An arginine on a strand of the target is the landmark of this site, meeting the starting minibinder through hydrogen bonding, a salt bridge and side-chain packing. The target is an EthD domain-containing protein from an unclassified Arthrobacter. Every structure and outcome here is computed from a model of the interface, not measured.

Target sequence: MPTSIYFVQTNAVGGEDEEFNHWYDNVHLPEILQIPGFVAAQRFEFDAEATTAPAPDYRYVAVYEVEGSGAEAAAALRRAIPLLQMSETLDASRSLVLYKAITDRIVAP

Starting binder: DEEDDGSEEGRERARYVLEALSRIIMYFPEFDDPRARALLKKAKKNPTKKTVAELFKHLKRLPAYAENEEVFEELAKELFGDEEKARKFLSQ

Folding the sequences together gives this model.
Amino acid sequence: MPTSIYFVQTNAVGGEDEEFNHWYDNVHLPEILQIPGFVAAQRFEFDAEATTAPAPDYRYVAVYEVEGSGAEAAAALRRAIPLLQMSETLDASRSLVLYKAITDRIVAP
Amino acid sequence: DEEDDGSEEGRERARYVLEALSRIIMYFPEFDDPRARALLKKAKKNPTKKTVAELFKHLKRLPAYAENEEVFEELAKELFGDEEKARKFLSQ
């Protein structure tokens, strides 16, 4: 059961989505999951066909599940990032936010 | 072969630290501002102790530095190759 999530909203540099997603899926996610406290990750893309909601500012979301102390996981991430492989296809428009769990995981009956 | 803030070893340290700082800027929005990007571009064009230190000093002045002091202290030690020189630099 995760104690926190890192909620990461991103865009690809215009026209670079294929390369961006390849790097994210095959290089970035595996590297983040080596960091102490990060136990699972899933990526999402805005689903324009499933909604009438206006297009969001970010096309992609990565949700990283964190176990243990969120503060310690955040510190571990800060130590790790200088060593990770980054992609020029990651657009400057992005957001990285830590949210702590305020309920247990609730599943449908 | 040109002298550039010292030896070839010194240039390799500067490149290593520059890559680390580049990754911090690329990932964390709180370090990513127009001056940081300008100094990063300058340092990438001519990666020396001087150009990397200029970028480092800018990042050190940002509010987010406080949460990252340990990381930056280790990078300063790497940049200068000497703990005393790094601490003197960081005290500026």

That arginine is Arg94. Nearby, the target offers a greasy patch around Ile81, Met86 and Leu96, and a helix carrying Arg78 and Arg79. All edits are in the binder, and each round is compared with the working design, the best so far.

## Round 1: positions 20 and 29

A20P and P29Y replace residues resting on target Pro82 and Arg94, respectively. The predicted loss is large, with no reliable binding pose. Proline may disrupt the binder's first helix, though either edit could be responsible.

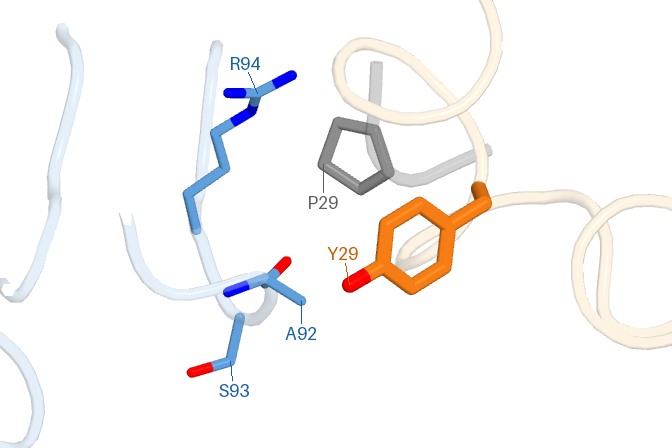
P29Y near target Ala92, Ser93 and Arg94, with the old side chain gray, the new one orange and target residues blue. Each close-up shows one of several predicted models, with close polar atoms joined by dashes; only those that persist from model to model count as bonds in the text.

## Round 2: positions 16, 32 and 67

Y16M changes a residue grazing target Leu83, D32N the salt-bridge partner of Arg94, and E67S a contact with Arg78. A large predicted loss follows, and the complex cannot be modelled confidently. Removing negative charge beside arginines is a plausible cause.

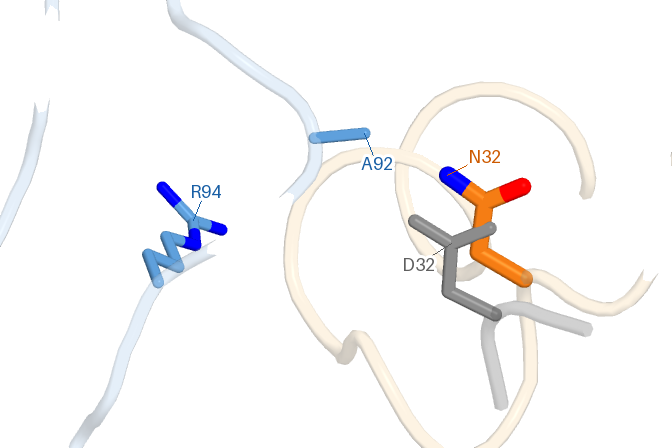
D32N beside target Ala92 and Arg94.

## Round 3: positions 19, 23 and 28

The edits are E19K, R23N and F28Y. Binder Glu19 has no steady contact, Arg23 lies across target Ile81 to Leu84 and Met86 while hydrogen-bonding to backbone, and Phe28 touches Leu77, Arg78, Ile81 and Leu96.

This is a predicted gain, and all three enter the working design. Lys19 hydrogen-bonds to the target's Leu84 backbone, and Asn23 to the backbone of Ile81, Pro82 and Leu84. Tyr28 keeps the old ring's contacts except Leu77, and binder Tyr27 gains a hydrogen bond to target His28. Better pairing with exposed backbone probably helps, but no edit is isolated.

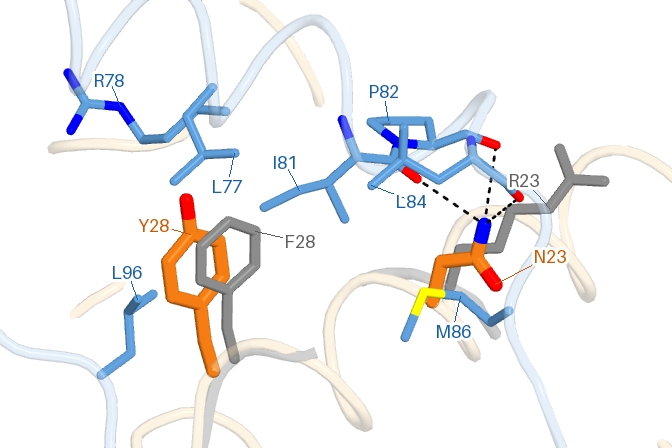
R23N and F28Y among target Arg78, Ile81, Pro82, Leu84, Met86 and Leu96.

## Round 4: positions 23, 67 and 70

N23F replaces that backbone-binding asparagine, while E67N and E70Q alter the partners of target Arg78 and Arg79, the latter a salt bridge. The result is a large predicted loss with no trustworthy pose. Phenylalanine cannot supply the amide's hydrogen bonds, and the missing charges may matter too.

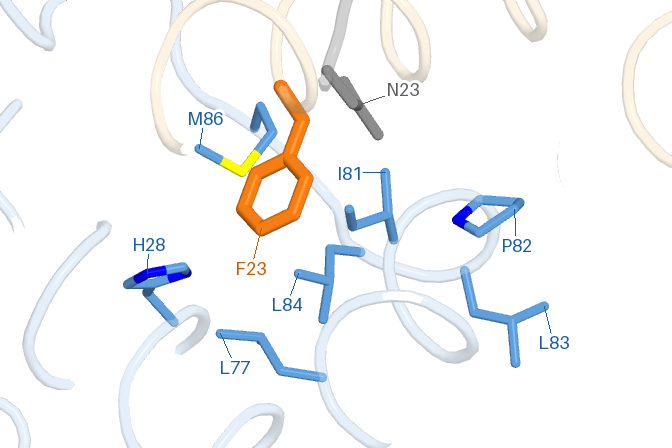
N23F near target Ile81, Pro82, Leu84 and Met86.

## Round 5: positions 20, 26 and 70

A20V, M26L and E70A change residues meeting target Pro82, Met86 and Arg79, respectively. They bring a predicted loss. Val20 and Leu26 keep those partners, and Leu26 adds Glu88, but the Arg79 salt bridge goes. Binder Tyr27 also leaves target His28, and Tyr28 leaves Arg78, apparently outweighing new contacts elsewhere.

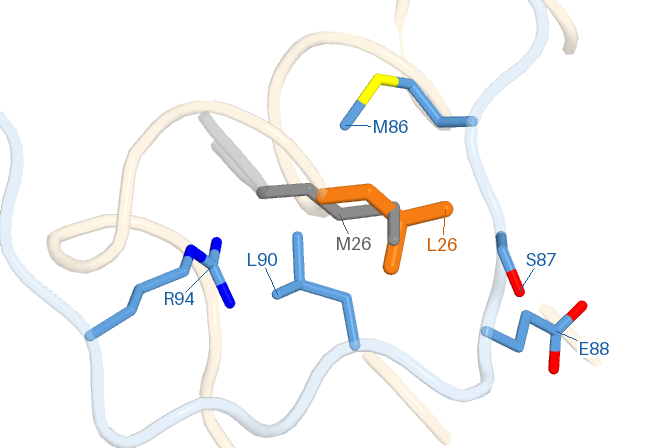
M26L near target Met86, Glu88 and Arg94.

## Round 6: positions 19, 20 and 37

K19E swaps the hydrogen-bond donor to target Leu84, A20W enlarges the residue against Pro82, and R37E changes one brushing Ala92. Together they give a large predicted loss. Trp20 reaches Leu83 as well, but neither glutamate finds a steady partner. A carboxylate cannot donate to a backbone carbonyl, which may explain part of the drop.

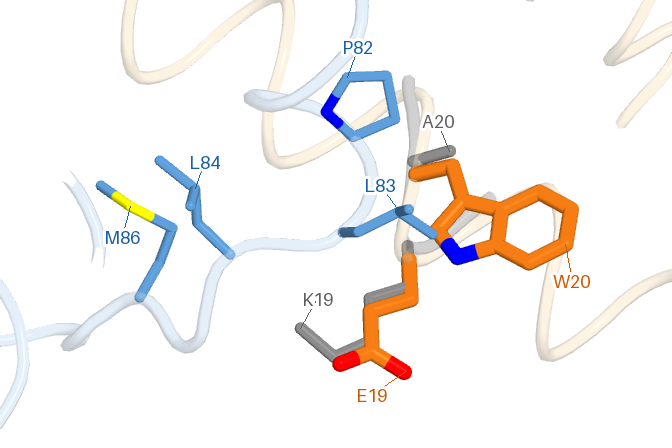
A20W and K19E beside target Pro82, Leu83, Leu84 and Met86.

## Round 7: positions 32 and 70

D32E lengthens the acid paired with target Arg94, and E70R reverses the charge paired with Arg79. A predicted loss results. Glu32 keeps its salt bridge but no longer lies against Arg94, and Arg70 has no steady contact. Both reach and charge may count here.

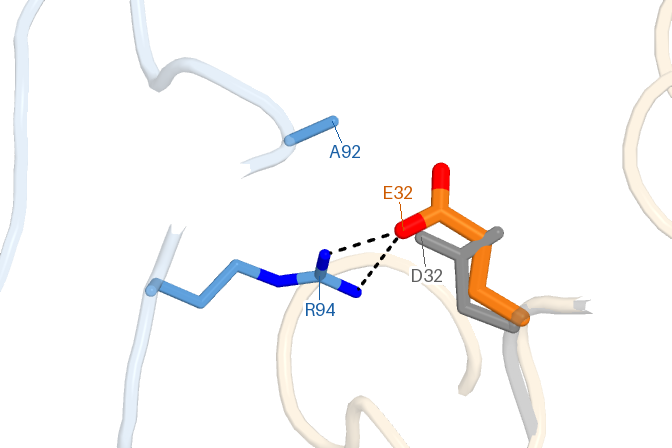
D32E beside target Ala92 and Arg94.

## Round 8: positions 26, 37 and 68

M26V, R37E and N68L replace residues touching target Met86, Ala92 (lightly) and Arg78. The predicted loss is large. Leu68 still meets Arg78, and Val26 keeps the backbone hydrogen bond to Arg94 but loses Met86. Binder Pro29 and Asp32 both leave Arg94, suggesting that this edge of the interface loosens.

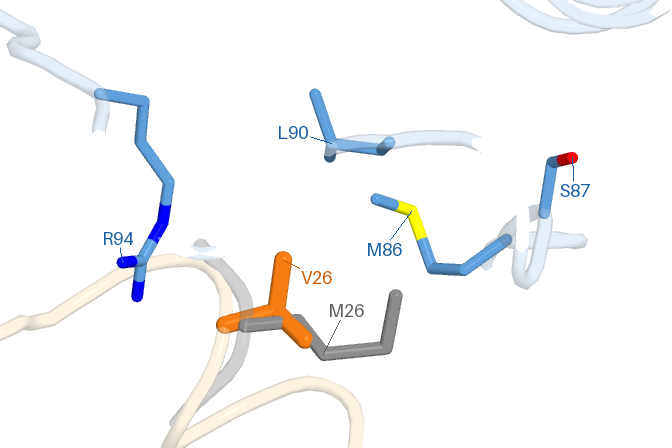
M26V near target Met86, Ser87, Leu90 and Arg94.

## Round 9: positions 23 and 68

N23L changes the partner of the target backbone around Pro82, and N68E a neighbor of Arg78. No convincing pose emerges, a large predicted loss. Leucine is close to asparagine in size, so missing polarity is a reasonable suspect.

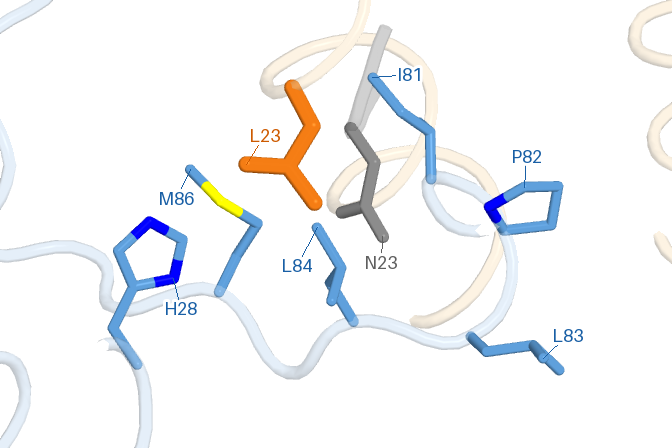
N23L among target Ile81, Pro82, Leu84 and Met86.

## Round 10: positions 23, 26 and 27

N23Y, M26E and Y27M alter three residues touching target Met86, of which Tyr27 also contacts His28, Leu77, Ile81 and Leu96. They produce a large predicted loss and no dependable pose. Losing the amide and a central ring while putting charge beside a greasy patch offers several possible causes.

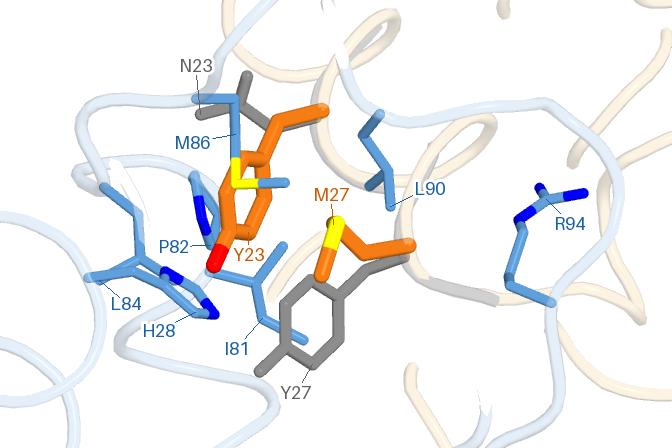
Y27M and N23Y, laid onto the working design's pose, near target His28, Ile81 and Met86.

## Round 11: positions 24 and 25

I24M changes a contact with target Pro82, and I25A a residue whose backbone bonds to Arg94. The pair comes out as a predicted loss. Both contacts survive, though binder Tyr27 loses its hydrogen bond to target His28. The contacts give no clear explanation.

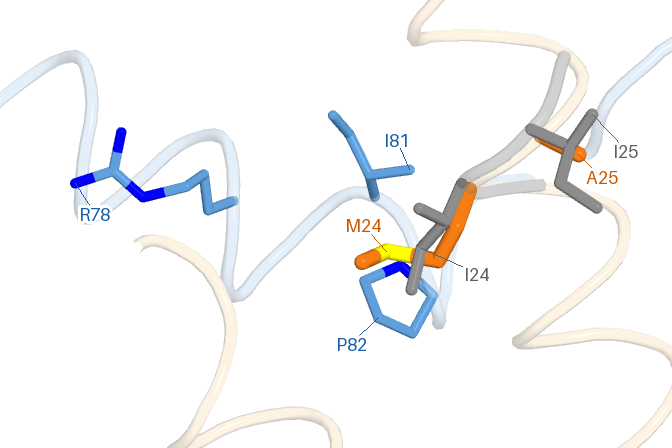
I24M and I25A with target Arg78, Ile81 and Pro82.

## Round 12: positions 6 and 68

G6F changes a loop residue with no steady target contact, and N68F one lying against target Arg78. A predicted gain puts both into the working design.

Phe6 stays off the target, while Phe68 rests against Arg78. Binder Tyr28 regains Leu77 and hydrogen-bonds to the Arg78 backbone, although Tyr27 loses its hydrogen bond to target His28. Aromatic rings pair well with arginine, making Phe68 the likelier contributor, but it is not tested alone.

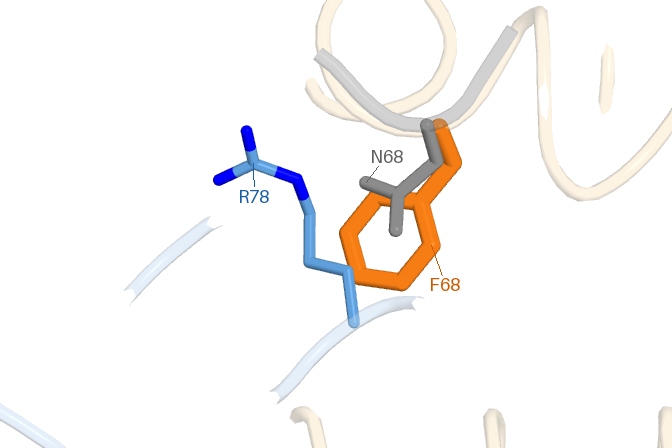
N68F beside target Arg78.

## Round 13: positions 56 and 67

F56A edits a residue away from the target, and E67S one that touches target Arg78 and bonds to it through its backbone. The prediction is essentially unchanged, so the working design stays. Ser67 keeps both interactions, suggesting that the acid is dispensable.

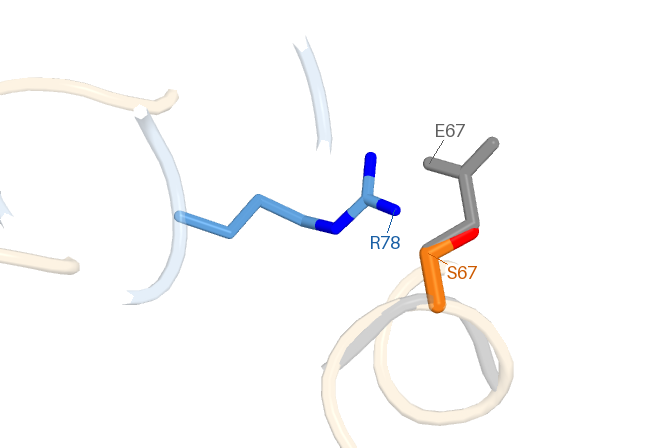
E67S beside target Arg78.

## Round 14: positions 28, 67 and 68

Y28F, E67W and F68I all change neighbors of target Arg78, including the tyrosine bonded to its backbone. The outcome is a large predicted loss. All three still touch Arg78, but Phe28 lacks the hydroxyl for that bond, and binder Val71 loses Arg78. The fit around this arginine seems sensitive to shape.

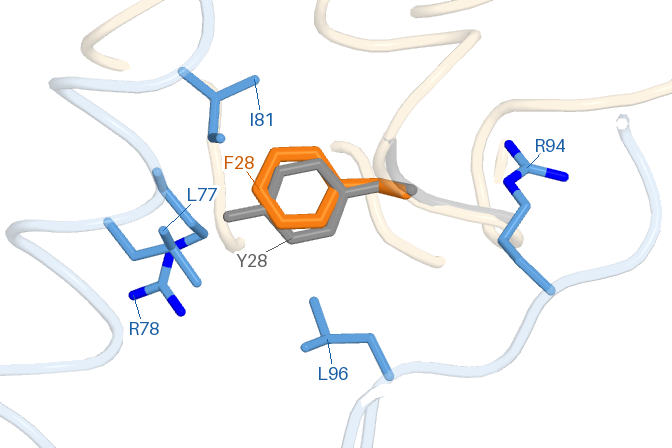
Y28F among target Leu77, Arg78, Ile81 and Leu96.

## Round 15: positions 24, 67 and 71

I24K, E67F and V71T replace contacts with target Pro82, Arg78, and both Arg78 and Arg79, respectively. Here the predicted loss is large. Phe67 and Thr71 retain their partners, but Lys24 only skims Arg78 and Ile81. Binder Asn23 loses Pro82, and Tyr28 its bond to Arg78. Trading a greasy contact for positive charge near an arginine may unsettle the helix's fit.

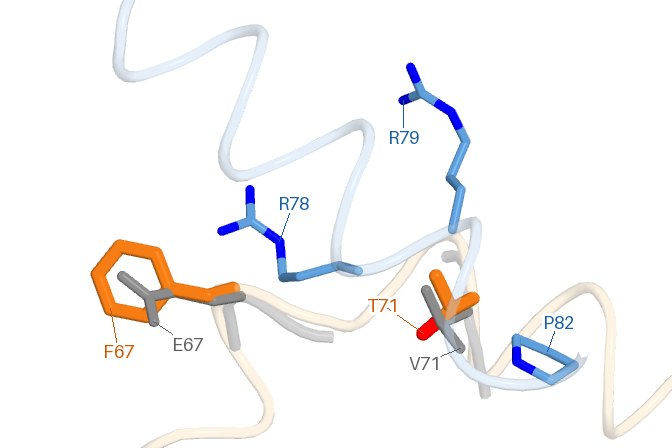
V71T and E67F near target Arg78, Arg79 and Pro82.

## Round 16: positions 20, 29 and 32

A20Y changes the contact with target Pro82, while P29W and D32W replace residues flanking Arg94. A large predicted loss leaves no credible pose. Crowding and removal of the salt bridge are both plausible reasons.

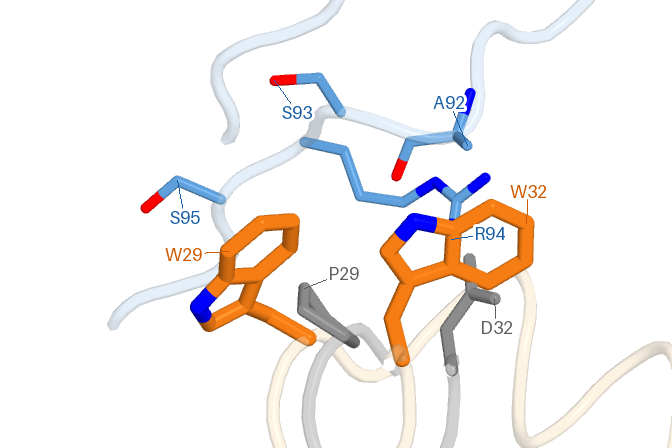
D32W and P29W along target Ala92 to Ser95.

## Round 17: positions 19, 27 and 68

K19E swaps the donor to target Leu84, Y27N the ring on the greasy patch, and F68Y the ring against Arg78. This yields a large predicted loss. Tyr68 holds its contact, but Glu19 has none, and Asn27 keeps only target Ile81 and Met86. Asparagine is probably too small and polar to cover the patch.

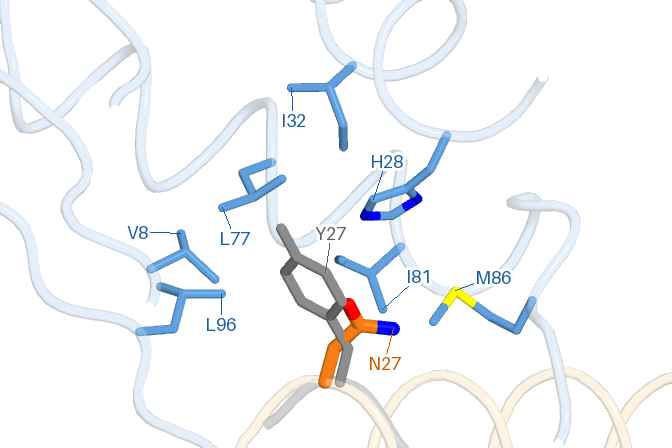
Y27N near target His28, Leu77, Ile81, Met86 and Leu96.

## Round 18: positions 60 and 67

K60M changes a residue off the interface, and E67S again edits the contact with target Arg78. There is no appreciable predicted gain or loss, and neither is kept. Ser67 again preserves the interactions, which points toward Y16M or D32N as the trouble in round 2.

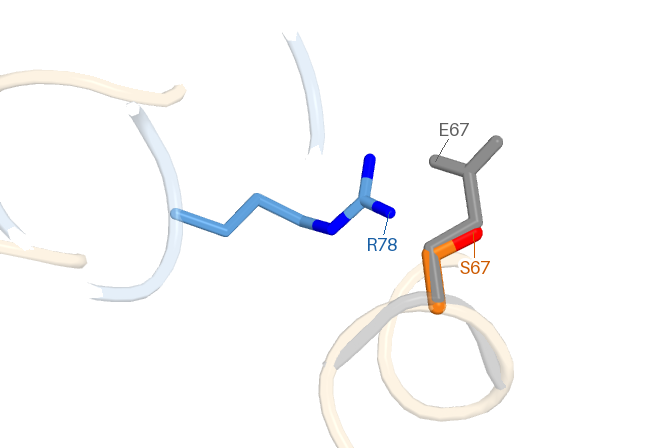
E67S next to target Arg78.

## Round 19: positions 20 and 59

A20G removes the methyl touching target Pro82, and L59M changes a residue with no steady target contact. The prediction holds level, and the working design stands. Gly20 only grazes Pro82, so that methyl appears to contribute little.

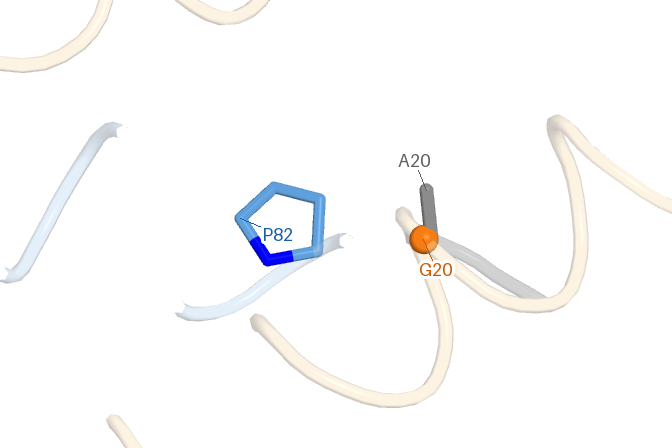
A20G beside target Pro82.

## What the predictions favor

The best design comes from round 12 and carries G6F, E19K, R23N, F28Y and N68F. It shows a large predicted gain over the start, with a confidently modelled interface.

Final binder: DEEDDFSEEGRERARYVLKALSNIIMYYPEFDDPRARALLKKAKKNPTKKTVAELFKHLKRLPAYAEFEEVFEELAKELFGDEEKARKFLSQ

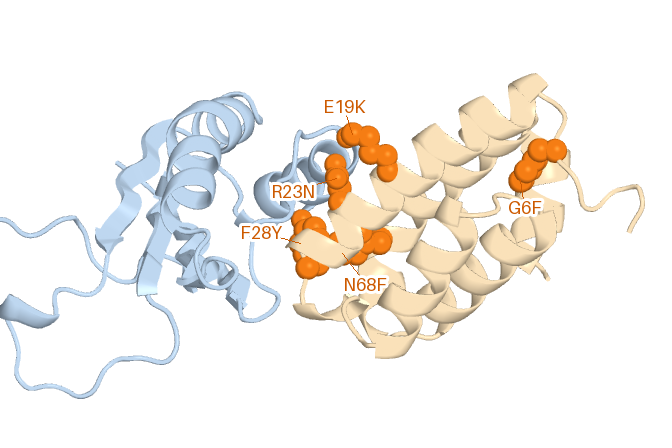
The final complex, with the target pale blue, the binder pale orange and side chains that differ from the start as orange spheres.

The predictions favor hydrogen-bond donors facing the target backbone from Ile81 to Leu84, supplied by binder Lys19 and Asn23. Binder Met26, Tyr27 and Tyr28 cover the greasy patch, with Ile24 against target Pro82. Target Arg94 is best served by the backbone of binder residues 25 and 26, plus Pro29 and the short acid Asp32. Around target Arg78 and Arg79, the favored set is the hydroxyl of binder Tyr28, the ring of Phe68, and Val71, while position 67 accepts serine as well as glutamate.

Since edits come in groups, the cautions are inferences. The predictions argue against hydrophobic or aromatic residues at binder position 23, anything larger than alanine at 20, and bulky rings at 29 or 67. They also discourage giving up the ring at 27 or the acids at 32 and 70.